Mutating a minibinder against an antibiotic biosynthesis monooxygenase

The target is an antibiotic biosynthesis monooxygenase from Erwiniaceae.

Target sequence: MSDKSIMVVATFAAATGKGNELYDVLNRCVAPSRLEEGNVHYDLYRSVENSDLFLFHETWKSADAIELHESQPHFQALLAGVKDLLAAPPVITKM

Starting binder: QEEEEEEEFEEKAKAVAKQLAKFGKSAFKELEENSKKRYFKQFEEAKGNDEEFAVVFRQFRRLMFLFIYMLKEYLKAKQ

Every structure and binding change described here was computed by a model, and none was measured.

E11K/F23L/E51A, placed in the starting binder, shifted predicted binding favorably and became the baseline. F23, on the binder's first helix, had rested against the target's T11, S47, L53, F54 and L55. The smaller leucine kept S47 and L55, including a backbone hydrogen bond to S47, and added Y45. The other two positions had no lasting target contact, so leucine's fit is a plausible but unproven cause.

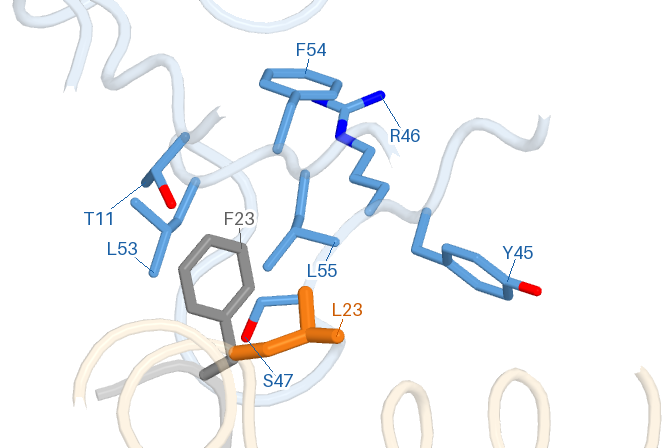
F23L beside target residues Y45, S47 and L55, with the old side chain gray, the new one orange and the target blue. In every panel, a dashed line is a polar contact in that particular model; only those that persist from model to model count as bonds in the text.

After V16A/S26A/E30Q/I68R, the binder was predicted to bind tighter, and this became the new baseline. A16 still met the target's V9, T93 and M95, A26 its V48, and Q30 its Y45, while R68 made no stable contact. Nearby, the binder's L20 regained target L55. Small side chains may let the helices sit closer, though no single mutation can be credited.

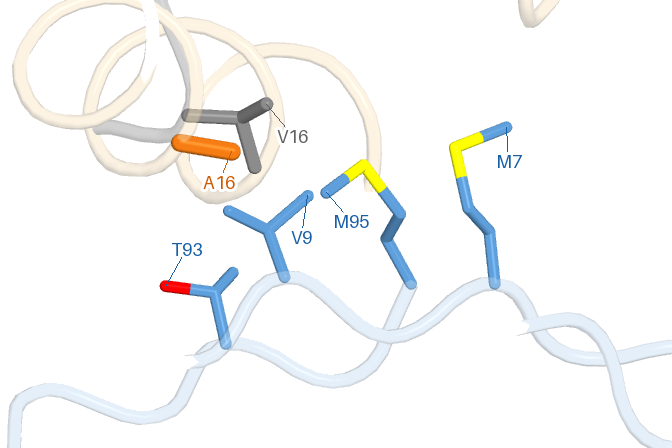
V16A with target residues V9, T93 and M95.

Next came Q19E/L23A/L63N, which lowered predicted affinity relative to the baseline. A23 kept its backbone hydrogen bond but lost the packing against target Y45, S47 and L55, and E19 lost target T11. On the third helix, N63 added a hydrogen bond to target H57, which apparently could not make up for the lost packing.

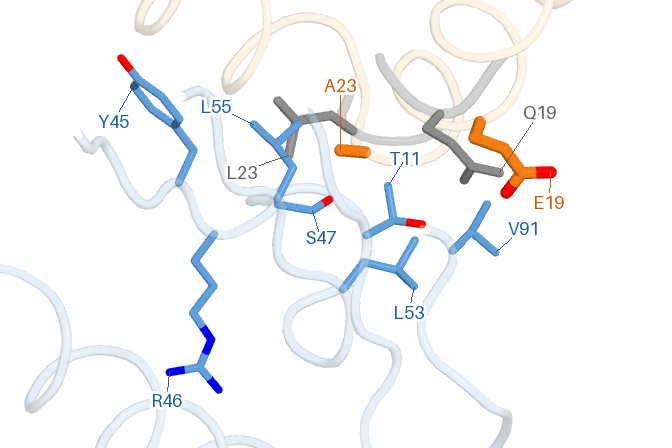
L23A and Q19E with target residues T11, Y45, L55 and V91.

K12Q/A16T/L20E made the binder much worse in the prediction, with no reliable structure for the complex. In the baseline, K12 hydrogen bonded to the backbone of target K94, A16 lay against the target's strands, and L20 touched target L55. A charged glutamate on that greasy patch is one likely culprit.

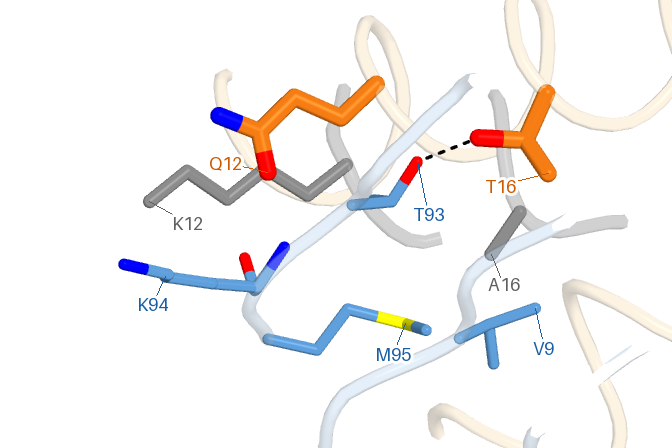
K12Q and A16T with target residues V9, T93, K94 and M95.

For Q19L/K22S/Q30L/Q59S, the computed outcome was strongly negative, and the model could not place the binder confidently. The three glutamines had touched the target at T11 and V91, at Y45, and at M1, respectively, while K22 only grazed it. Those contacts do not reveal which change mattered.

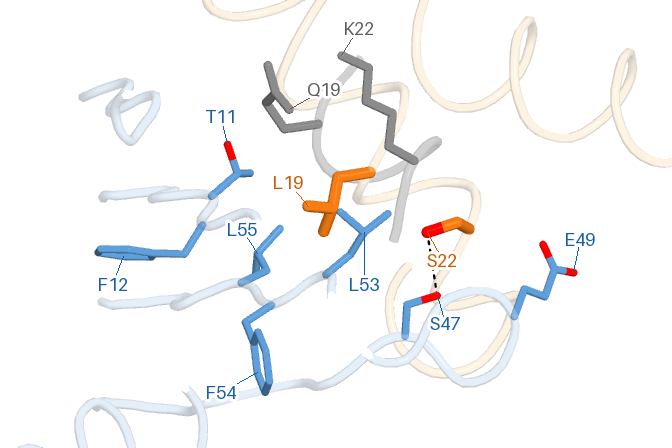
Q19L and K22S with target residues T11, S47 and L53.

Introducing L23F/A27K/L66Y sharply lowered predicted affinity. F23 spread across the target's L53, F54 and L55 but lacked leucine's Y45 contact and backbone hydrogen bond. On the second helix, K27 pressed against target R46 and V48, bringing two positive residues together. Y66 traded target M7 for M95. Three larger side chains may have crowded the interface.

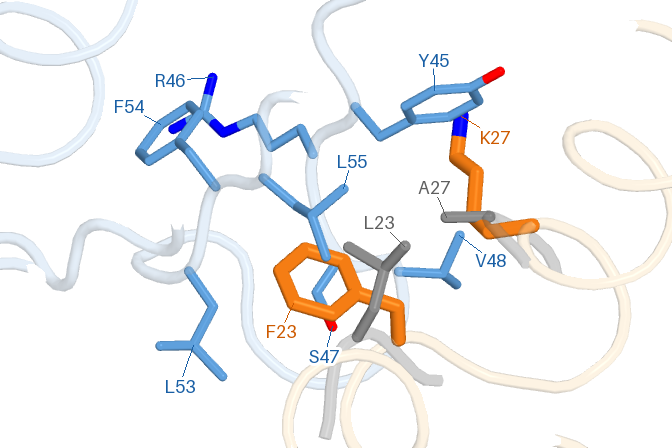
L23F and A27K with target residues Y45, R46, V48 and L55.

K22Y/A27D/Y39R shifted modelled binding very unfavorably. Y22 reached target S47 and L53, and D27 hydrogen bonded to the backbone of target V48. However, the binder's L23 lost its hydrogen bond to S47, and R39 gave up tyrosine's contact with target M1. Partly burying an aspartate may have cost more than its new bond returned.

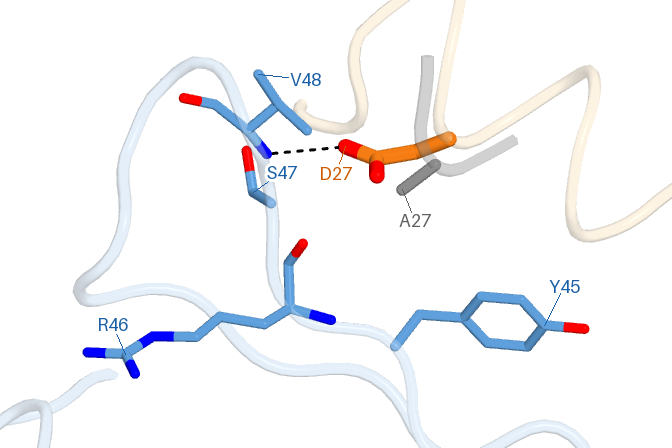
A27D with target residues Y45, S47 and V48.

With L23S/A26Q/L31M/Q59S, the binder was expected to bind more loosely. Q26 added a backbone hydrogen bond to target E49, M31 added target L55, and S59 stayed on target M1. Like alanine before it, S23 kept only the backbone hydrogen bond, again suggesting that this position needs some hydrophobic bulk.

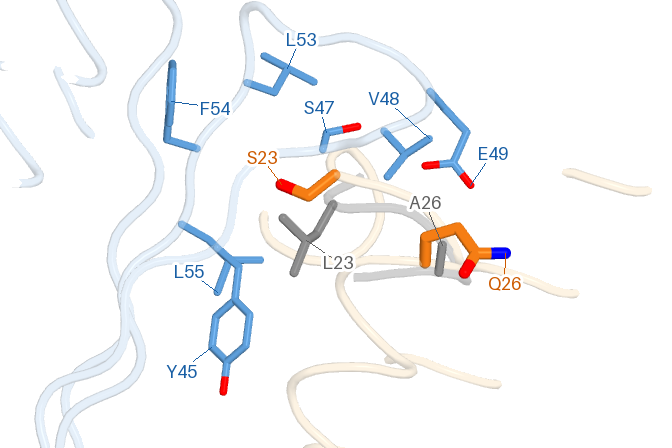
L23S and A26Q with target residues S47, V48, E49 and L55.

The variant A13V/L31F/V55P had far lower predicted affinity than the baseline. V13 still only brushed target M95, F31 kept target Y45 and H57, and P55 added target M1, but the binder's L23 slipped off Y45. The contacts explain little, although a proline within the third helix could strain it.

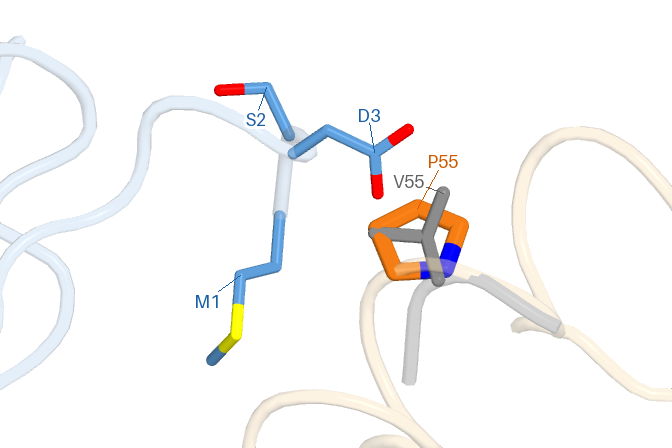
V55P with target residues M1, S2 and D3.

A13I/L20E/N34F was predicted to make binding far worse and left no trustworthy pose. A13 had been at the fringe, near target M95. Phenylalanine could not replace N34's hydrogen bond to target Y45, and glutamate again took the place of the leucine facing target L55.

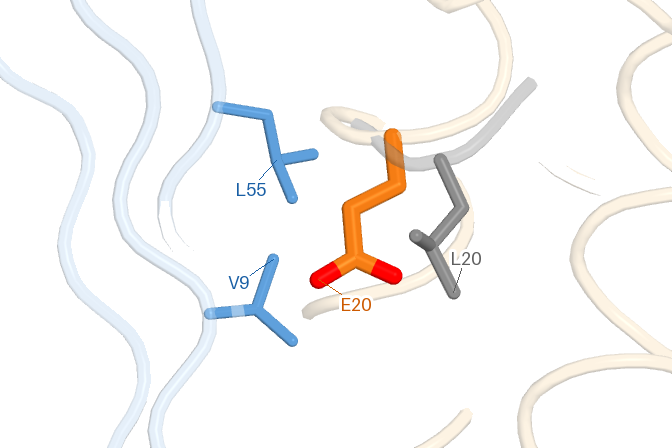
L20E laid onto the earlier design's pose, with target residues V9 and L55.

The computed result for L23F/A26S/A27F/L31M was heavily negative. F23 recovered its original contacts, S26 hydrogen bonded to target E49, F27 reached target Y45 and L55, and M31 kept leucine's partners. Meanwhile, the binder's A16 lost target V9 and M95. Two neighboring aromatic rings may have levered the first helix away.

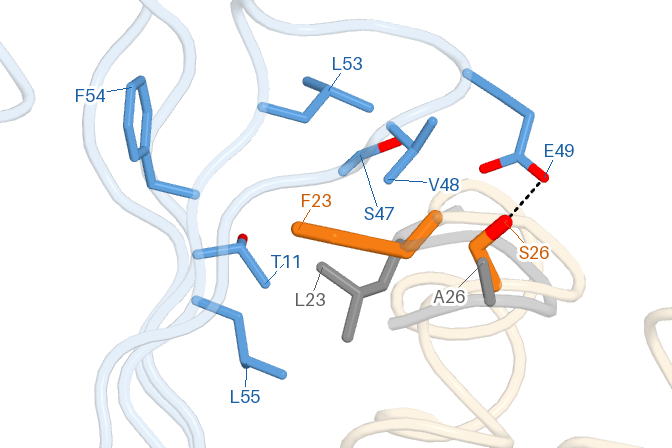
L23F and A26S with target residues S47, E49, F54 and L55.

Introducing Q19E/L20I/V55E lowered the expected affinity. E19 hydrogen bonded to target T11, I20 touched target V9 as well as L55, and E55 hydrogen bonded to target S5. But the salt bridge between binder R58 and target D3 disappeared, as did two binder residues' contacts with target M1. An added acid near D3 may have displaced the target's N-terminal tail.

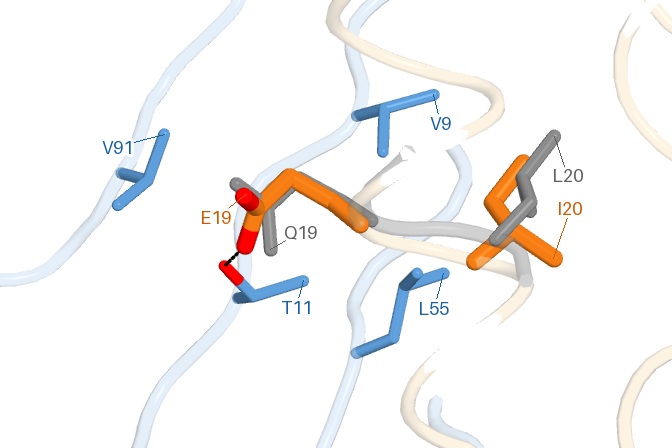
Q19E and L20I with target residues V9, T11, L55 and V91.

L20D/L23N/A26V moved predicted binding far in the unfavorable direction, with no dependable pose. A26 had sat against target V48, and both leucines against target L55. Making both polar probably stripped the hydrophobic center from the interface.

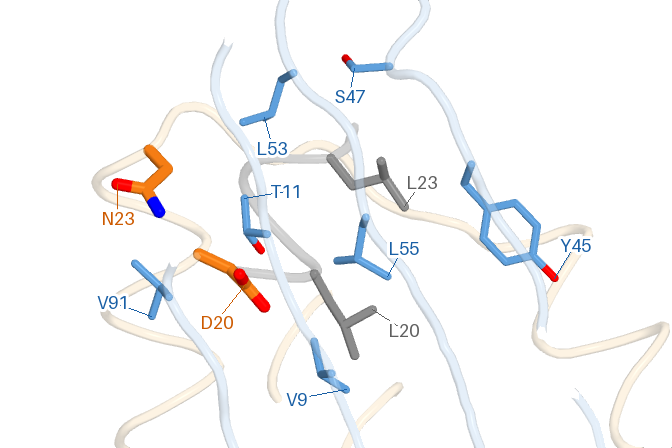
L23N and L20D laid onto the earlier design's pose, with target residues V9, Y45 and L55.

After F9L/Q59M/L66Y, the binder was predicted to bind much more loosely. L9 kept target M95, and M59 added target S5. Y66 extended over the target's M7, V9 and M95, while the binder's L63 lost M7. Both variants carrying L66Y fared badly, hinting that tyrosine is too large there.

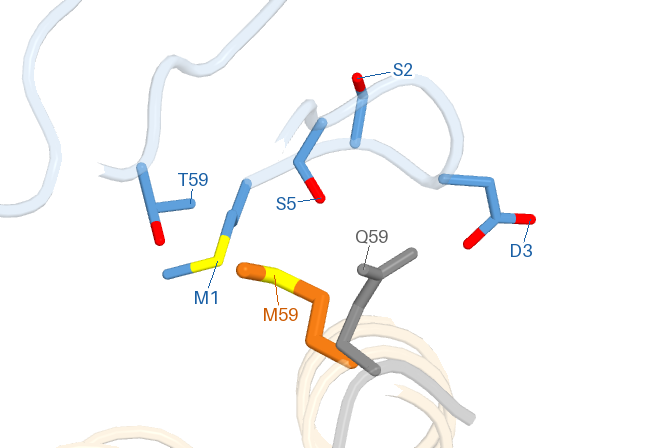
Q59M with target residues M1, D3 and S5.

K25P/A27V/Q59M raised predicted affinity and became the baseline. K25 and A27 had only skimmed the target, whereas P25 packed against its E49 and V27 against its Y45. M59 reached from target M1 to S5 and M7, and the binder's L23 traded Y45 for L53 and F54. Proline often suits the start of a helix, and valine may fill a space that charged or larger residues fitted poorly. Q59M had now appeared in both a loss and a gain, so its own effect remained unclear.

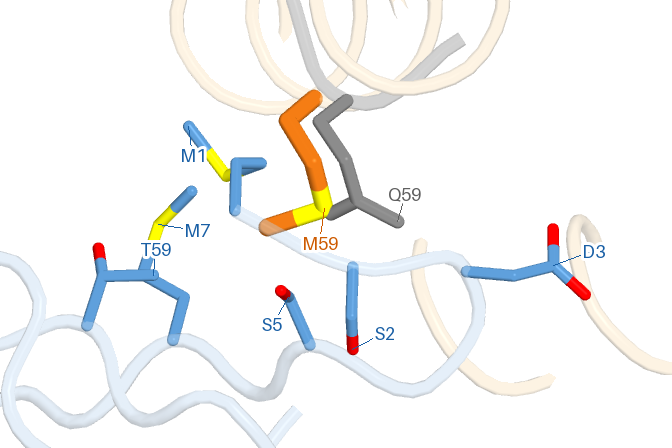
Q59M with target residues M1, S5 and M7.

K12R/Q30I/V55I/R62S made modelled binding far worse, and no convincing complex emerged. The baseline had K12 bonded to the backbone of target K94, Q30 on target Y45, V55 against the target's first three residues, and R62 loosely near target S5 and M7. The cause is unresolved, but this was the second lost pose with a hydrophobic residue at binder position 30.

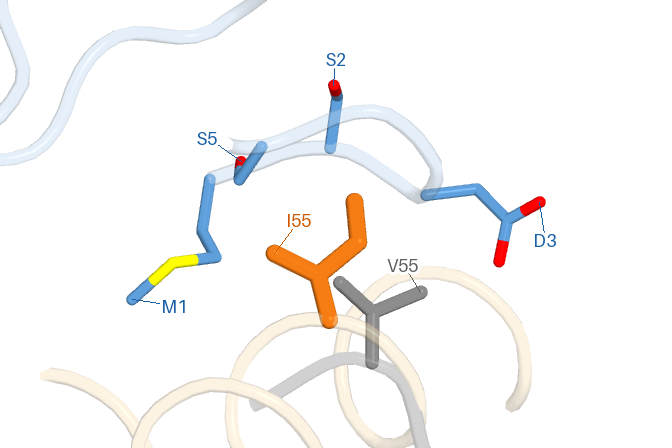
V55I laid onto the earlier design's pose, with target residues M1, S2 and D3.

For Q19M/Q30N/R38L/V55A, the computed outcome was about flat, and the baseline stayed. M19 kept target V91, and N30 kept target Y45. L38 still touched target H41 without arginine's hydrogen bond, A55 kept only target S2, and binder R58 lost its salt bridge to target D3. These polar contacts may be dispensable, unless gains elsewhere masked their loss.

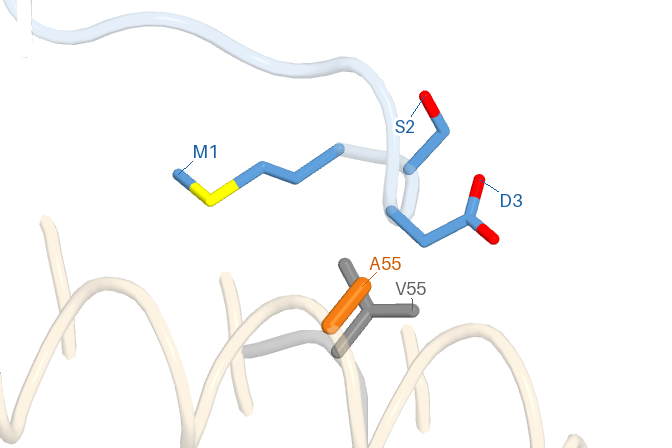
V55A with target residues M1, S2 and D3.

The best design overall carried E11K/V16A/F23L/K25P/S26A/A27V/E30Q/E51A/Q59M/I68R. It was predicted to bind far better than the starting binder, with a confidently modelled interface.

Final binder: QEEEEEEEFEKKAKAAAKQLAKLGPAVFKQLEENSKKRYFKQFEEAKGNDAEFAVVFRMFRRLMFLFRYMLKEYLKAKQ

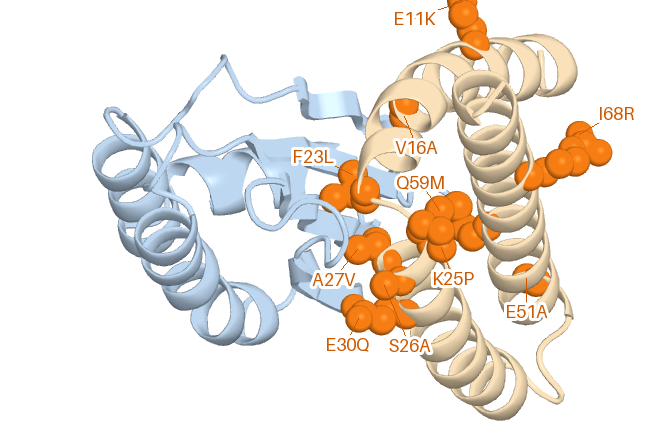
The whole final complex, with the target pale blue, the binder pale orange and the side chains that differ from the start as orange spheres.

Mutations always came in groups, so the lessons for single positions are inferences. The predictions favor a binder that covers the target's strands with modestly sized hydrophobic side chains. Leucines at binder positions 20, 23 and 31 surround target L55, with alanine at 16 against target T93 and M95. Small nonpolar residues at 26 and 27 suit target V48 and Y45, with proline at 25 beside target E49. On the third helix, M59 and L63 cover target M7, while L66 joins F9 at target M95.

Around that core, the predictions favor keeping the binder's K12 and N34 for their hydrogen bonds to target K94 and Y45, and an amide at position 30. Binder positions 19 and 38 look more forgiving. The predictions disfavor acids at 20, tiny, polar or aromatic residues at 23, charged or bulky ones at 27, and tyrosine at 66. Extra hydrogen bonds repeatedly failed to rescue variants that disturbed the packing.